Fitting a nanobody to a Chlamydia YbjN domain-containing protein

How can a binder cover greasy side chains while satisfying the polar groups beside them? This site on a YbjN domain-containing protein from Chlamydia poses that problem: its strands display aromatic and aliphatic residues, while nearby loops carry glutamates and glutamines. All structures and mutation effects here are computed, not measured.

Target sequence: MTTWTLNHNNLTKFLTHAQLEPSLERESGLIYITVPAGEHELPLFFVIRNEGEVLQLVCYFPYQIQQNQRDTTARLLHLVNRDIDIPGFGMDEEQNIIFYRLVIPCLKGEINEDLLRVYIDTIKLICDSFFHAIGLISTGNMDLDELKKQAKLENNQSDQLEP

Starting nanobody: EVQLLESGGGEVQPGGSLRLSCAASGFTFSKAYMSWYRQAPGKQREWVSVINKDGSTQYAESVKGRFTISRDNAKNTLYLQMSSLRAEDTAVYYCAKNKFDDVFVPIEEFFYWGQGTLVTVKP

Modelled complex:
């Protein structure tokens, strides 16, 4: 059970030892890794707040929400957030962007690295699982009712192929 | 150091065409998402188009079918071919590169911006 002080050096050391290949954006000082989703790589940022008492994980999606798709996108994100174990997805309506955001309270500025690894793995899975659906809805290439129909057909085919 | 220099703006009649260019340096152009934004007088800057390193594109609905974004990785140059221009396309057009080399963060605070080139579509 490994717990350490949440700071830039220890976070970078953990990510490096976990073979997650962290990068540093020099101007902002932000630490990020890349996570696969569909045929894309998404940035997952690690933002240390309140002198180590909060760690924010934020993954940005590369889609620009079409203006006429804002309400439908918000409804999709709500439905997704209802059904995932660690919500959640959000959108910035002023910049028309979509993200997944998780905020981890770190009591006394300390974090458990086994738990952090579980969060990272969970975020990777969630973002990859909903990547295409979010893209189709936010860019206006499918309506929500059609997406639900497509998802039901795919689940039925997967059930038939699995024992 | 990232540098972006737009060119090709000017005055044009409605229905006309212009081709904008953005000369880029200071980063690995072929690995970057490149974007065009525009700002009309008195309005907020708005996204126009983006092109991925694999050549895939996305367009704002207002320009889809009229504008074509493209890139020439050998010349480190981004293009915007504009056709069927309308008065509402009058704006300063900006070339934009994300501050991150290998990912795209579509938040304006994380972009490098060119100085812009003015496109005026006469009434």
């Amino acid at each position: 059970m490994t717990t350490w002080t949440l700071n830039h050096n220890n976070l970078t050391k953990f990510l490096t030892h976990a073979q997650l290949e962290p990068s540093l954006e020099r101007e902002s000082g932000l630490i990020y890794i890349t996570v696969p989703a569909g045929e894309h790589e998404l940035p997952l940022f690690f933002v240390i707040r309140n002198e180590g008492e909060v760690l924010q994980l934020v993954c940005y999606f590369p889609y620009q929400i079409q203006q006429n798709q804002r309400d439908t996108t918000a409804r999709l994100l709500h439905l997704v957030n209802r059904d995932i174990d660690i919500p959640g997805f959000g959108m910035d309506e002023e910049q028309n962007i979509i993200f997944y955001r998780l905020v981890i309270p770190c009591l006394k500025g300390e974090i458990n690295e086994d738990l952090l690894r579980v969060y990272i793995d969970t975020i990777k899975l969630i973002c990859d699982s909903f990547f295409h659906a979010i893209g189709l809805i936010s860019t206006g290439n499918m309506d929500l009712d059609e997406l639900k129909k497509q998802a039901k057909l795919e689940n039925n085919q997967s059930d038939q192929l699995e024992p | 150091e990232v540098q972006l220099l737009e060119s090709g703006g000017g005055e044009v009649q409605p229905g006309g065409s212009l081709r904008l260019s953005c000369a880029a340096s200071g980063f690995t152009f072929s690995k970057a998402y490149m974007s065009w934004y525009r700002q009309a007088p008195g309005k907020q800057r708005e996204w126009v188009s983006v092109i991925n390193k694999d050549g895939s594109t996305q367009y704002a609905e207002s320009v889809k079918g009229r504008f074509t974004i493209s890139r020439d990785n050998a010349k480190n140059t981004l293009y915007l071919q504009m056709s069927s221009l309308r008065a509402e396309d009058t704006a300063v057009y900006y070339c934009a590169k994300n501050k991150f080399d290998d990912v795209f963060v579509p938040i304006e605070e994380f972009f490098y911006w060119g100085q812009g080139t003015l496109v005026t579509v006469k009434p």

Numbering is sequential along each chain and follows no antibody scheme. Each round mutates the incumbent, the best design so far. Mutations always belong to the nanobody, whose binding loops are CDR1, CDR2 and CDR3.

1. What does F104W/I107N do in CDR3? Phe104 rests on target Pro62, and Ile107 on target Tyr60, Gln95 and Ile97. Predicted binding is about the same, so the starting design stays. Trp104 keeps the proline contact, while Asn107 leaves Tyr60 and hydrogen-bonds to Gln95. That bond may help offset those lost by binder Tyr33 and Gln58.

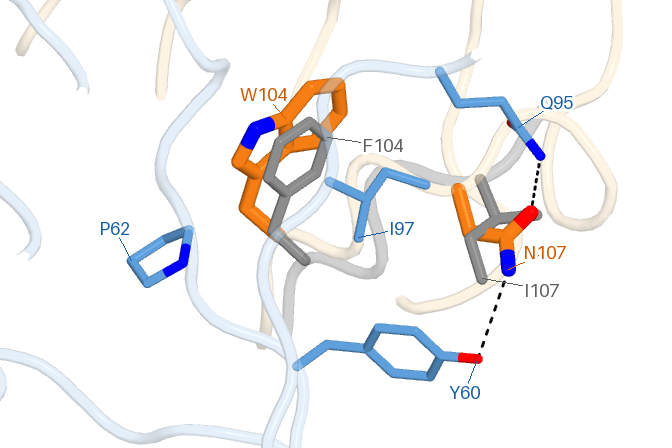
F104W/I107N, with old side chains gray, new ones orange, and target Tyr60, Pro62, Gln95 and Ile97 blue. Here and below, any dashes link polar atoms that lie close in one sampled model; the text follows the consensus of the predictions, so the two can differ.

2. How does V105I/I107F fare? Both mutations enlarge CDR3 residues touching target Tyr60, and Val105 also meets target Pro43 and Phe45. Predicted binding is far weaker. No reliable pose emerges; crowding at position 105 is possible, but neither mutation is isolated.

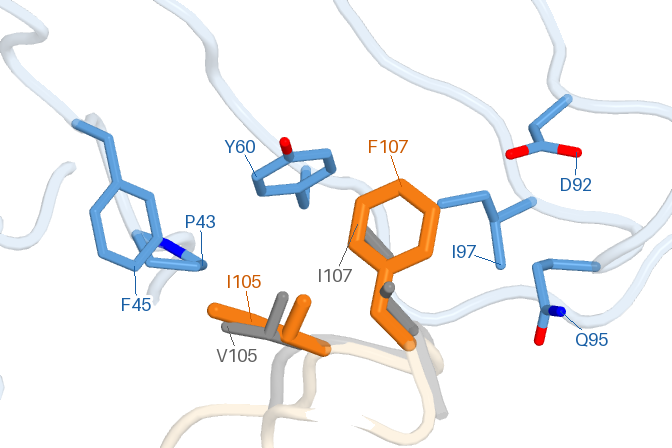
V105I/I107F among target Pro43, Phe45, Tyr60 and Ile97.

3. What follows from Q58K/V105G? Gln58 in CDR2 hydrogen-bonds to the backbone of target Gln64, while Val105 covers the hydrophobic strand surface. The variant is expected to be a much weaker binder, with uncertain placement. Glycine removes packing surface and loosens the loop, and lysine may not reproduce the amide's bond.

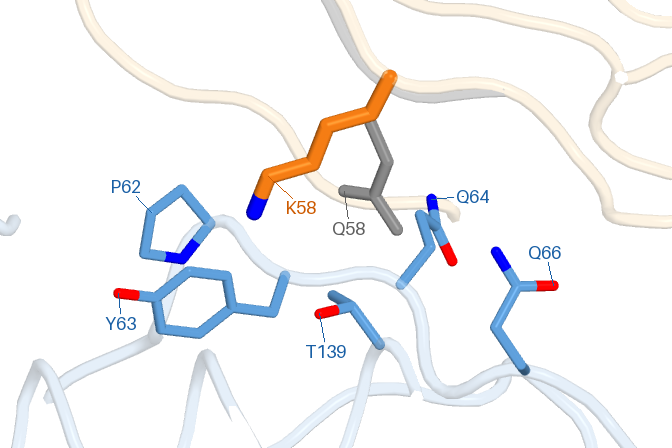
Q58K laid onto the incumbent's pose, near target Tyr63, Gln64 and Gln66.

4. What happens with two prolines, Y33P/V103P? Tyr33 in CDR1 hydrogen-bonds to target His40, and Val103 in CDR3 touches target Tyr32 and Pro43. The pair is predicted to be severely damaging. New contacts cannot be assigned, but proline restricts the backbone and might distort either loop.

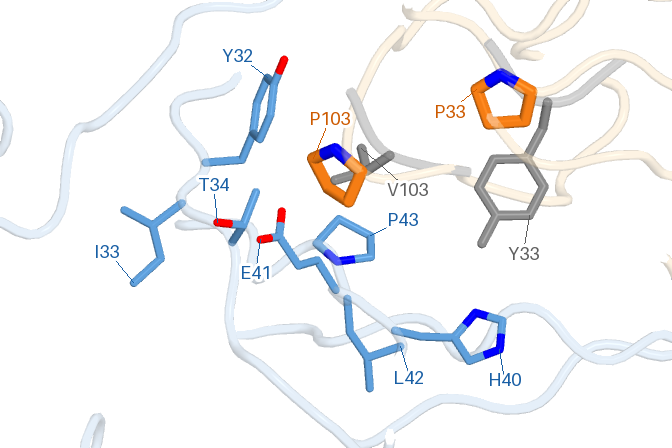
Y33P/V103P beside target Tyr32, His40 and Pro43.

5. Does F104P/I107F change the picture? Phe104 lies against target Pro62, and Ile107 against the patch around target Ile97. Predicted binding is much weaker, and no dependable pose is found. Replacing an aromatic ring with proline could cost both packing and loop shape, although Phe107 may contribute.

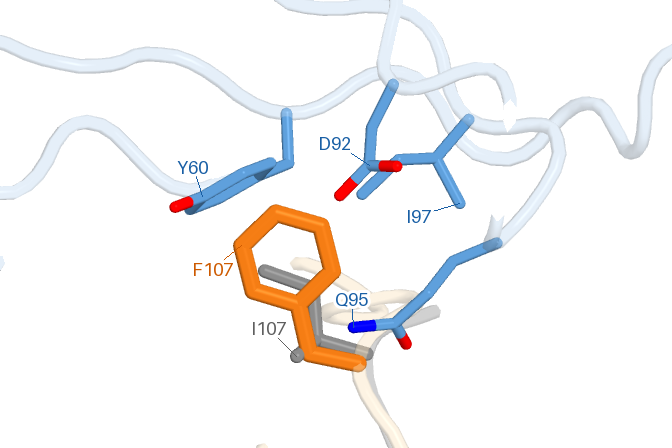
I107F laid onto the incumbent's pose, with target Tyr60, Asp92, Gln95 and Ile97.

6. What comes of the more polar pair F100E/I107T? Phe100 in CDR3 nestles against target Glu25, Tyr32 and Phe45, while Ile107 meets target Tyr60, Gln95 and Ile97. This is expected to be a far weaker binder. Its placement is unresolved, but lost hydrophobic surface and a negative charge near Glu25 are plausible costs.

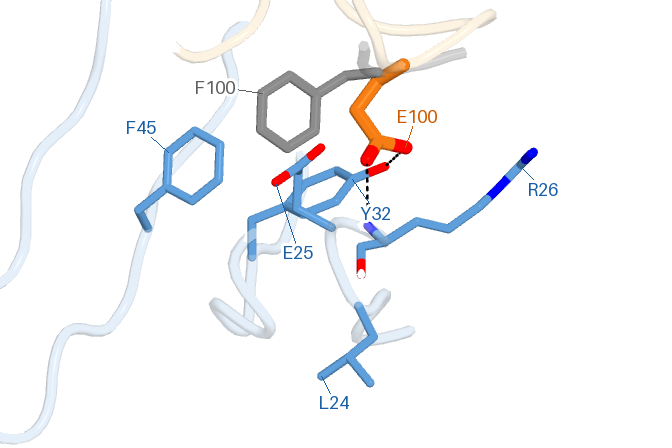
F100E near target Glu25, Tyr32 and Phe45.

7. How does F104W/E108S compare? Phe104 contacts target Pro62, and Glu108 in CDR3 bonds through its backbone to target Gln95. The pair is predicted to be tolerated, without displacing the incumbent. Trp104 additionally reaches target Tyr63 and Gln64, and binder Gln58 gains contacts, yet these bring no evident benefit. Ser108 keeps the backbone bond, which apparently does not require glutamate.

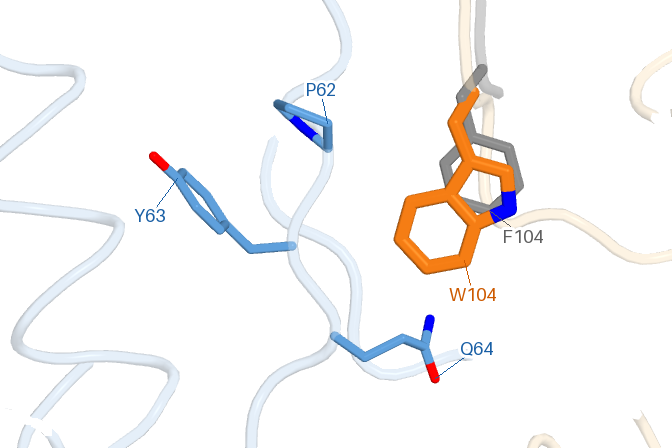
F104W alongside target Pro62, Tyr63 and Gln64.

8. What is the effect of K99R/V103W? Lys99 in CDR3 forms a salt bridge with target Glu27, and Val103 sits on target Tyr32 and Pro43. Predicted binding is far weaker, with no trustworthy pose. Arginine preserves the charge, so tryptophan's bulk is the likelier, though unproven, cause.

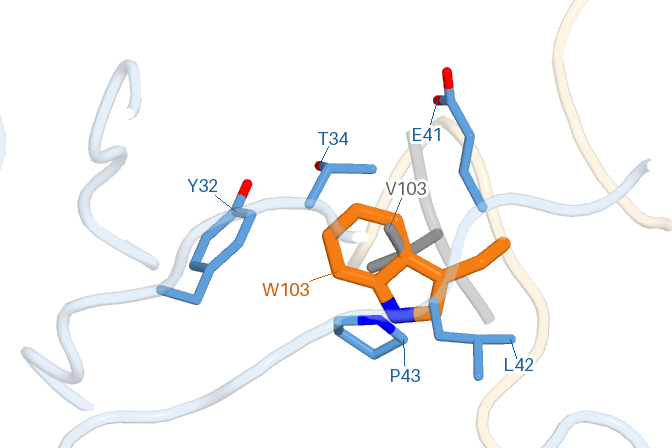
V103W with target Tyr32, Thr34, Glu41 and Pro43.

9. Where does D102V/I107F lead? Asp102 in CDR3 hydrogen-bonds to target Tyr32, while Ile107 leans on the patch around target Ile97. The pair is predicted to be very damaging, and the complex is poorly defined. Valine cannot make aspartate's side-chain bond. Phe107 has now accompanied three large losses, but always with another mutation.

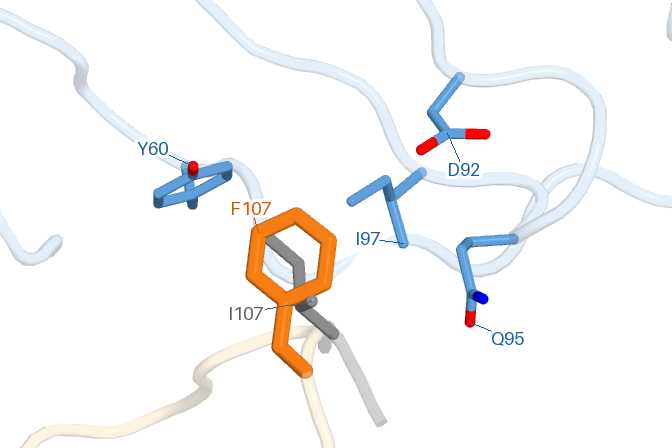
I107F amid target Tyr60, Asp92, Gln95 and Ile97.

10. What about P106L/Y112F in CDR3? Pro106 touches target Ile97, whereas Tyr112 only grazes target Glu27. The variant is expected to be a much weaker binder. No firm contacts can be read; one possibility is that proline holds the loop in the shape its neighbours need.

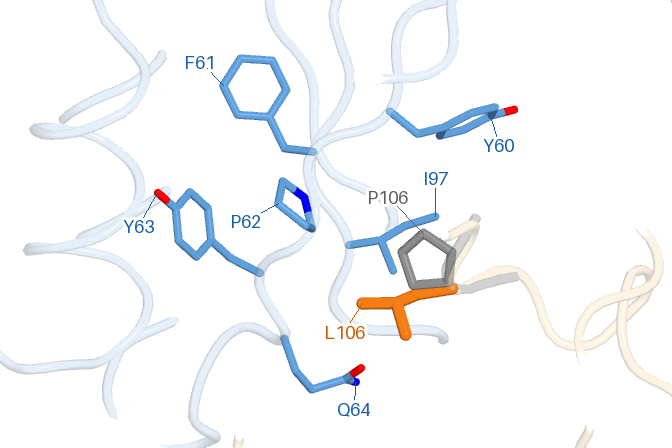
P106L near target Tyr60, Phe61, Pro62 and Ile97.

11. How does F104Y/E108Q fare? Phe104 meets target Pro62, and the Glu108 backbone bonds to target Gln95. Predicted binding is stronger, and this becomes the incumbent. Both contacts persist and Gln108 now also packs against Gln95, although binder Tyr33 loses its bond to target His40. The added packing may help, but the credit cannot be divided between the mutations.

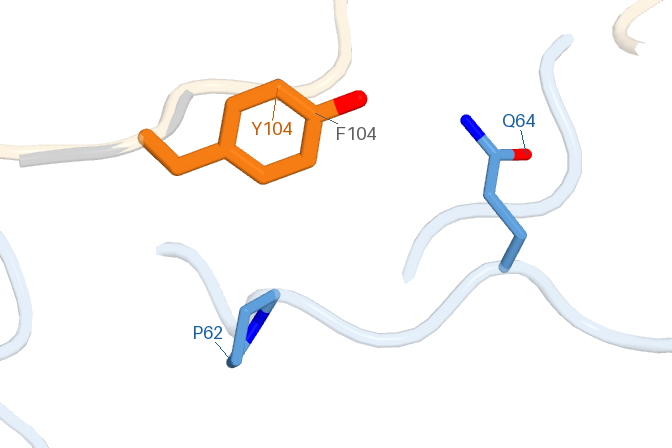
F104Y beside target Pro62 and Gln64.

12. What does Y59I/Y104A do? Tyr59 in CDR2 bonds through its backbone to target Gln66, and Tyr104 covers target Pro62. Predicted binding is weaker. Ile59 keeps the backbone bond, but Ala104 merely brushes the target, and binder Asp102 loses its bond to target Tyr32. The ring at 104 probably supplies packing and steadies the loop.

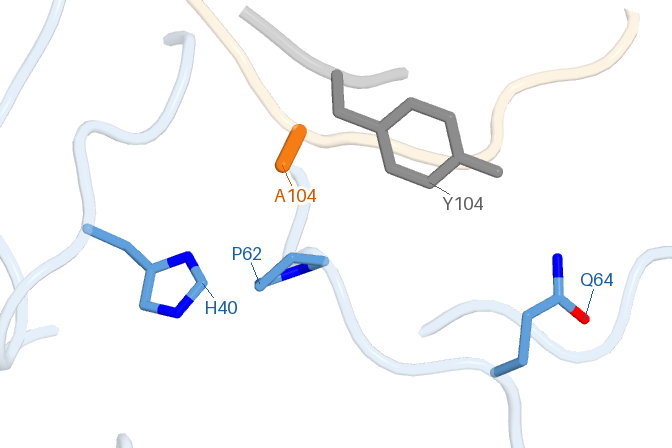
Y104A with target His40, Pro62 and Gln64.

13. What follows from I107Y/E109K in CDR3? In the incumbent, Ile107 touches target Tyr60 and Ile97, and Glu109 hydrogen-bonds to target Gln95. Predicted binding is essentially unchanged, so neither mutation is kept. Tyr107 retains the packing and bonds to target Asp92, binder Tyr33 regains its bond, and Lys109 makes no lasting contact. Gains and losses may cancel. An aromatic ring can evidently fit at 107, so size alone is a poor explanation for the Phe107 results.

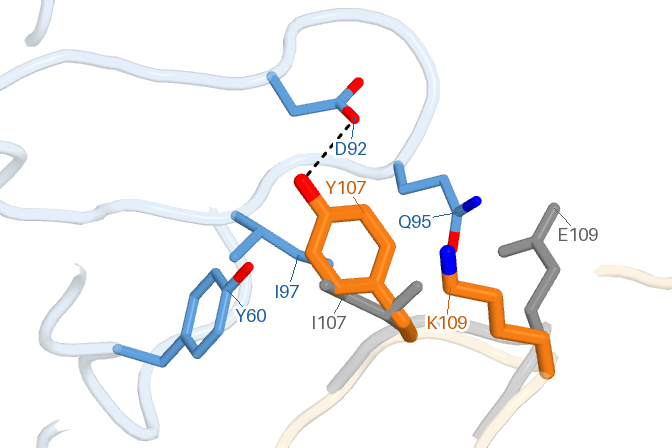
I107Y/E109K among target Tyr60, Asp92, Gln95 and Ile97.

14. What happens with Y59N/F111H? The Tyr59 backbone bonds to target Gln66, while Phe111 in CDR3 has no persistent target contact. The pair is predicted to be advantageous and is carried forward. Asn59 keeps the bond, His111 likewise has no steady partner, and binder Val103 gains contact with target Glu41. The mutated residues' contacts do not explain the gain, which may be indirect.

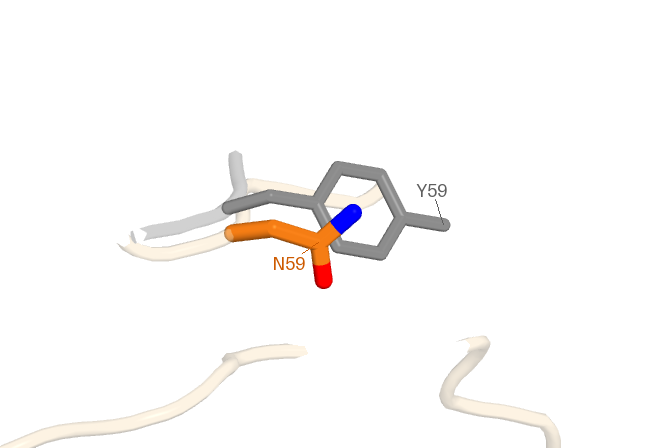
Y59N, with no target residue close enough to draw.

15. How does F100R/D102L compare? Phe100 lies against target Glu25, Tyr32 and Phe45, and Asp102 bonds to that same tyrosine. Predicted binding is far weaker, and the pose is uncertain. Any attraction between arginine and Glu25 seems insufficient to replace aromatic packing and a hydrogen bond together.

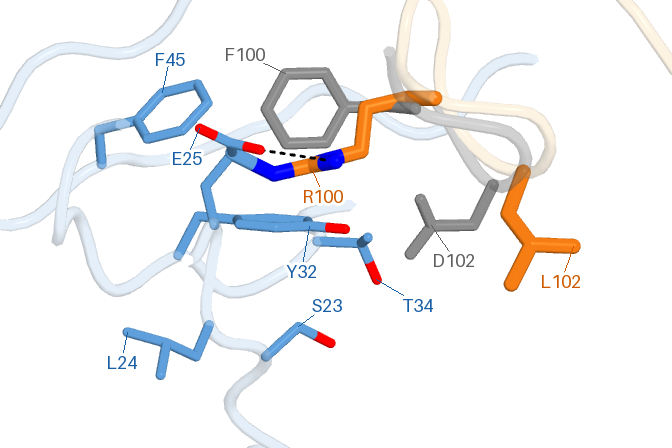
F100R/D102L near target Glu25, Tyr32, Thr34 and Phe45.

16. What comes of moving a positive charge with K99L/Y112R? Target Glu27 currently takes a salt bridge from Lys99 and a hydrogen bond from Tyr112. The variant is expected to be a weaker binder. Arg112 takes over the salt bridge, while Leu99 rests on target Glu25 and Glu27. A nonpolar side chain probably suits these acids less well than lysine does.

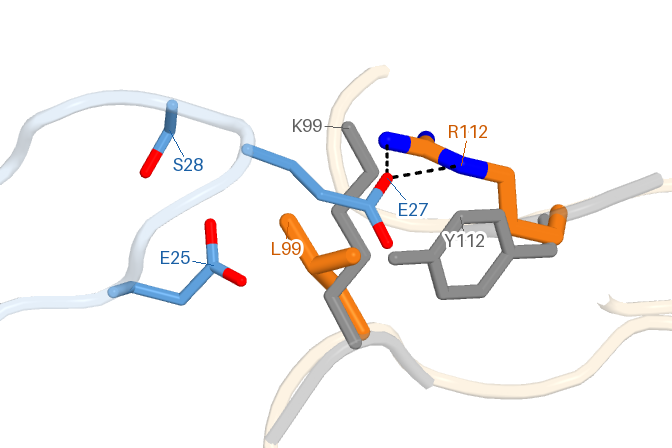
K99L/Y112R beside target Glu25, Glu27 and Ser28.

17. What is the effect of Q58N/K99F? Gln58 bonds to the backbone of target Gln64, and Lys99 pairs with target Glu27. The change is predicted to be strongly damaging. Phe99 lies against target Glu25 and Glu27 without balancing their charge, the shorter Asn58 has no stable contact, and binder Asn59 loses its bond to target Gln66. Losing polar anchors in two loops may explain the size of the drop.

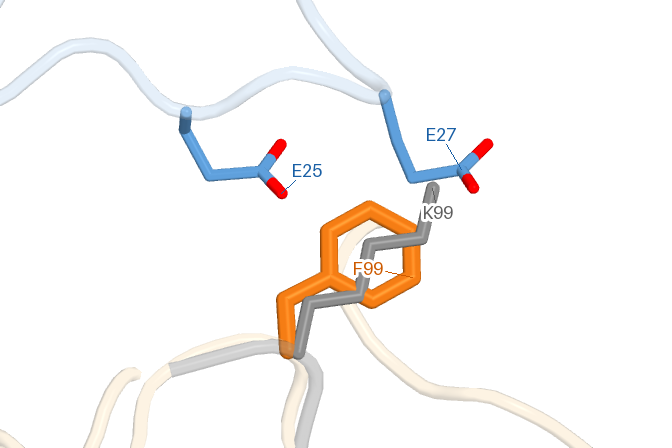
K99F with target Glu25 and Glu27.

18. Where does F100W/V103Y lead? Phe100 meets target Glu25, Tyr32 and Phe45, while Val103 now contacts target Thr34, Glu41, Leu42 and Pro43. Predicted binding is much weaker. No convincing pose results, perhaps because one or both larger side chains cannot fit against the strands.

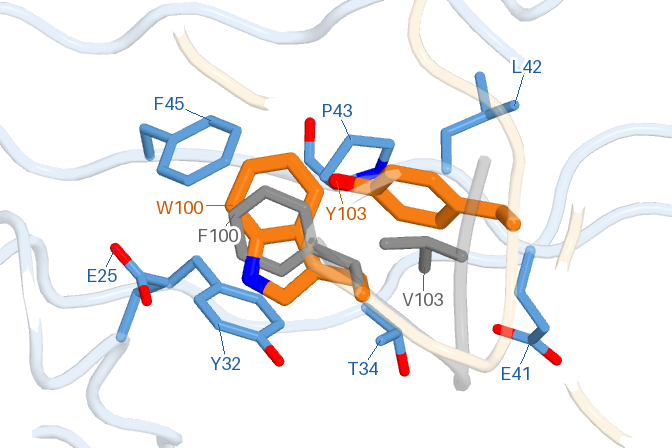
F100W/V103Y laid onto the incumbent's pose, with target Tyr32, Thr34, Pro43 and Phe45.

The best design overall comes from round 14 and carries Y59N/F104Y/E108Q/F111H. It is expected to be a far stronger binder than the start, although its modelled interface is only moderately certain.

Final nanobody: EVQLLESGGGEVQPGGSLRLSCAASGFTFSKAYMSWYRQAPGKQREWVSVINKDGSTQNAESVKGRFTISRDNAKNTLYLQMSSLRAEDTAVYYCAKNKFDDVYVPIQEFHYWGQGTLVTVKP

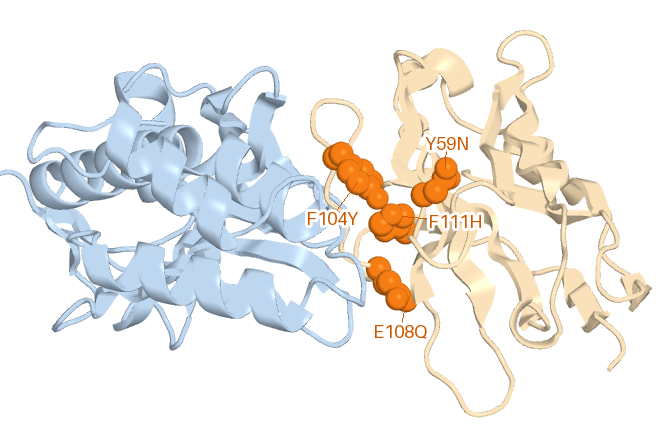
The final complex, with the target pale blue, the binder pale orange and the mutated side chains as orange spheres.

What does this target want from a binder? The predictions favor a CDR3 that lays hydrophobic side chains across the strands: Phe100 against target Tyr32 and Phe45, compact valines at 103 and 105 around target Pro43, and Pro106 and Ile107 against target Ile97. Position 104 appears to prefer an aromatic ring over target Pro62, while 107 also accommodates asparagine or tyrosine in the pairs tried.

Around this core, the predictions favor polar partners: Lys99 and Tyr112 for target Glu27, Asp102 for target Tyr32, Gln108 and Glu109 for target Gln95, and Gln58 for the backbone of target Gln64. Binder Trp47 also rests on Gln64, and the backbones of binder Asn59 and Glu61 bond to target Gln66. Asn59 and His111 are favored as a pair, for unclear reasons.

The predictions argue against charge at binder position 100, large rings at 103, nonpolar residues at 99 or 102, new loop prolines, and replacing Gln58, Val105 or Pro106. Each caution rests on paired mutations, so it is firmer for the combinations than for any single residue.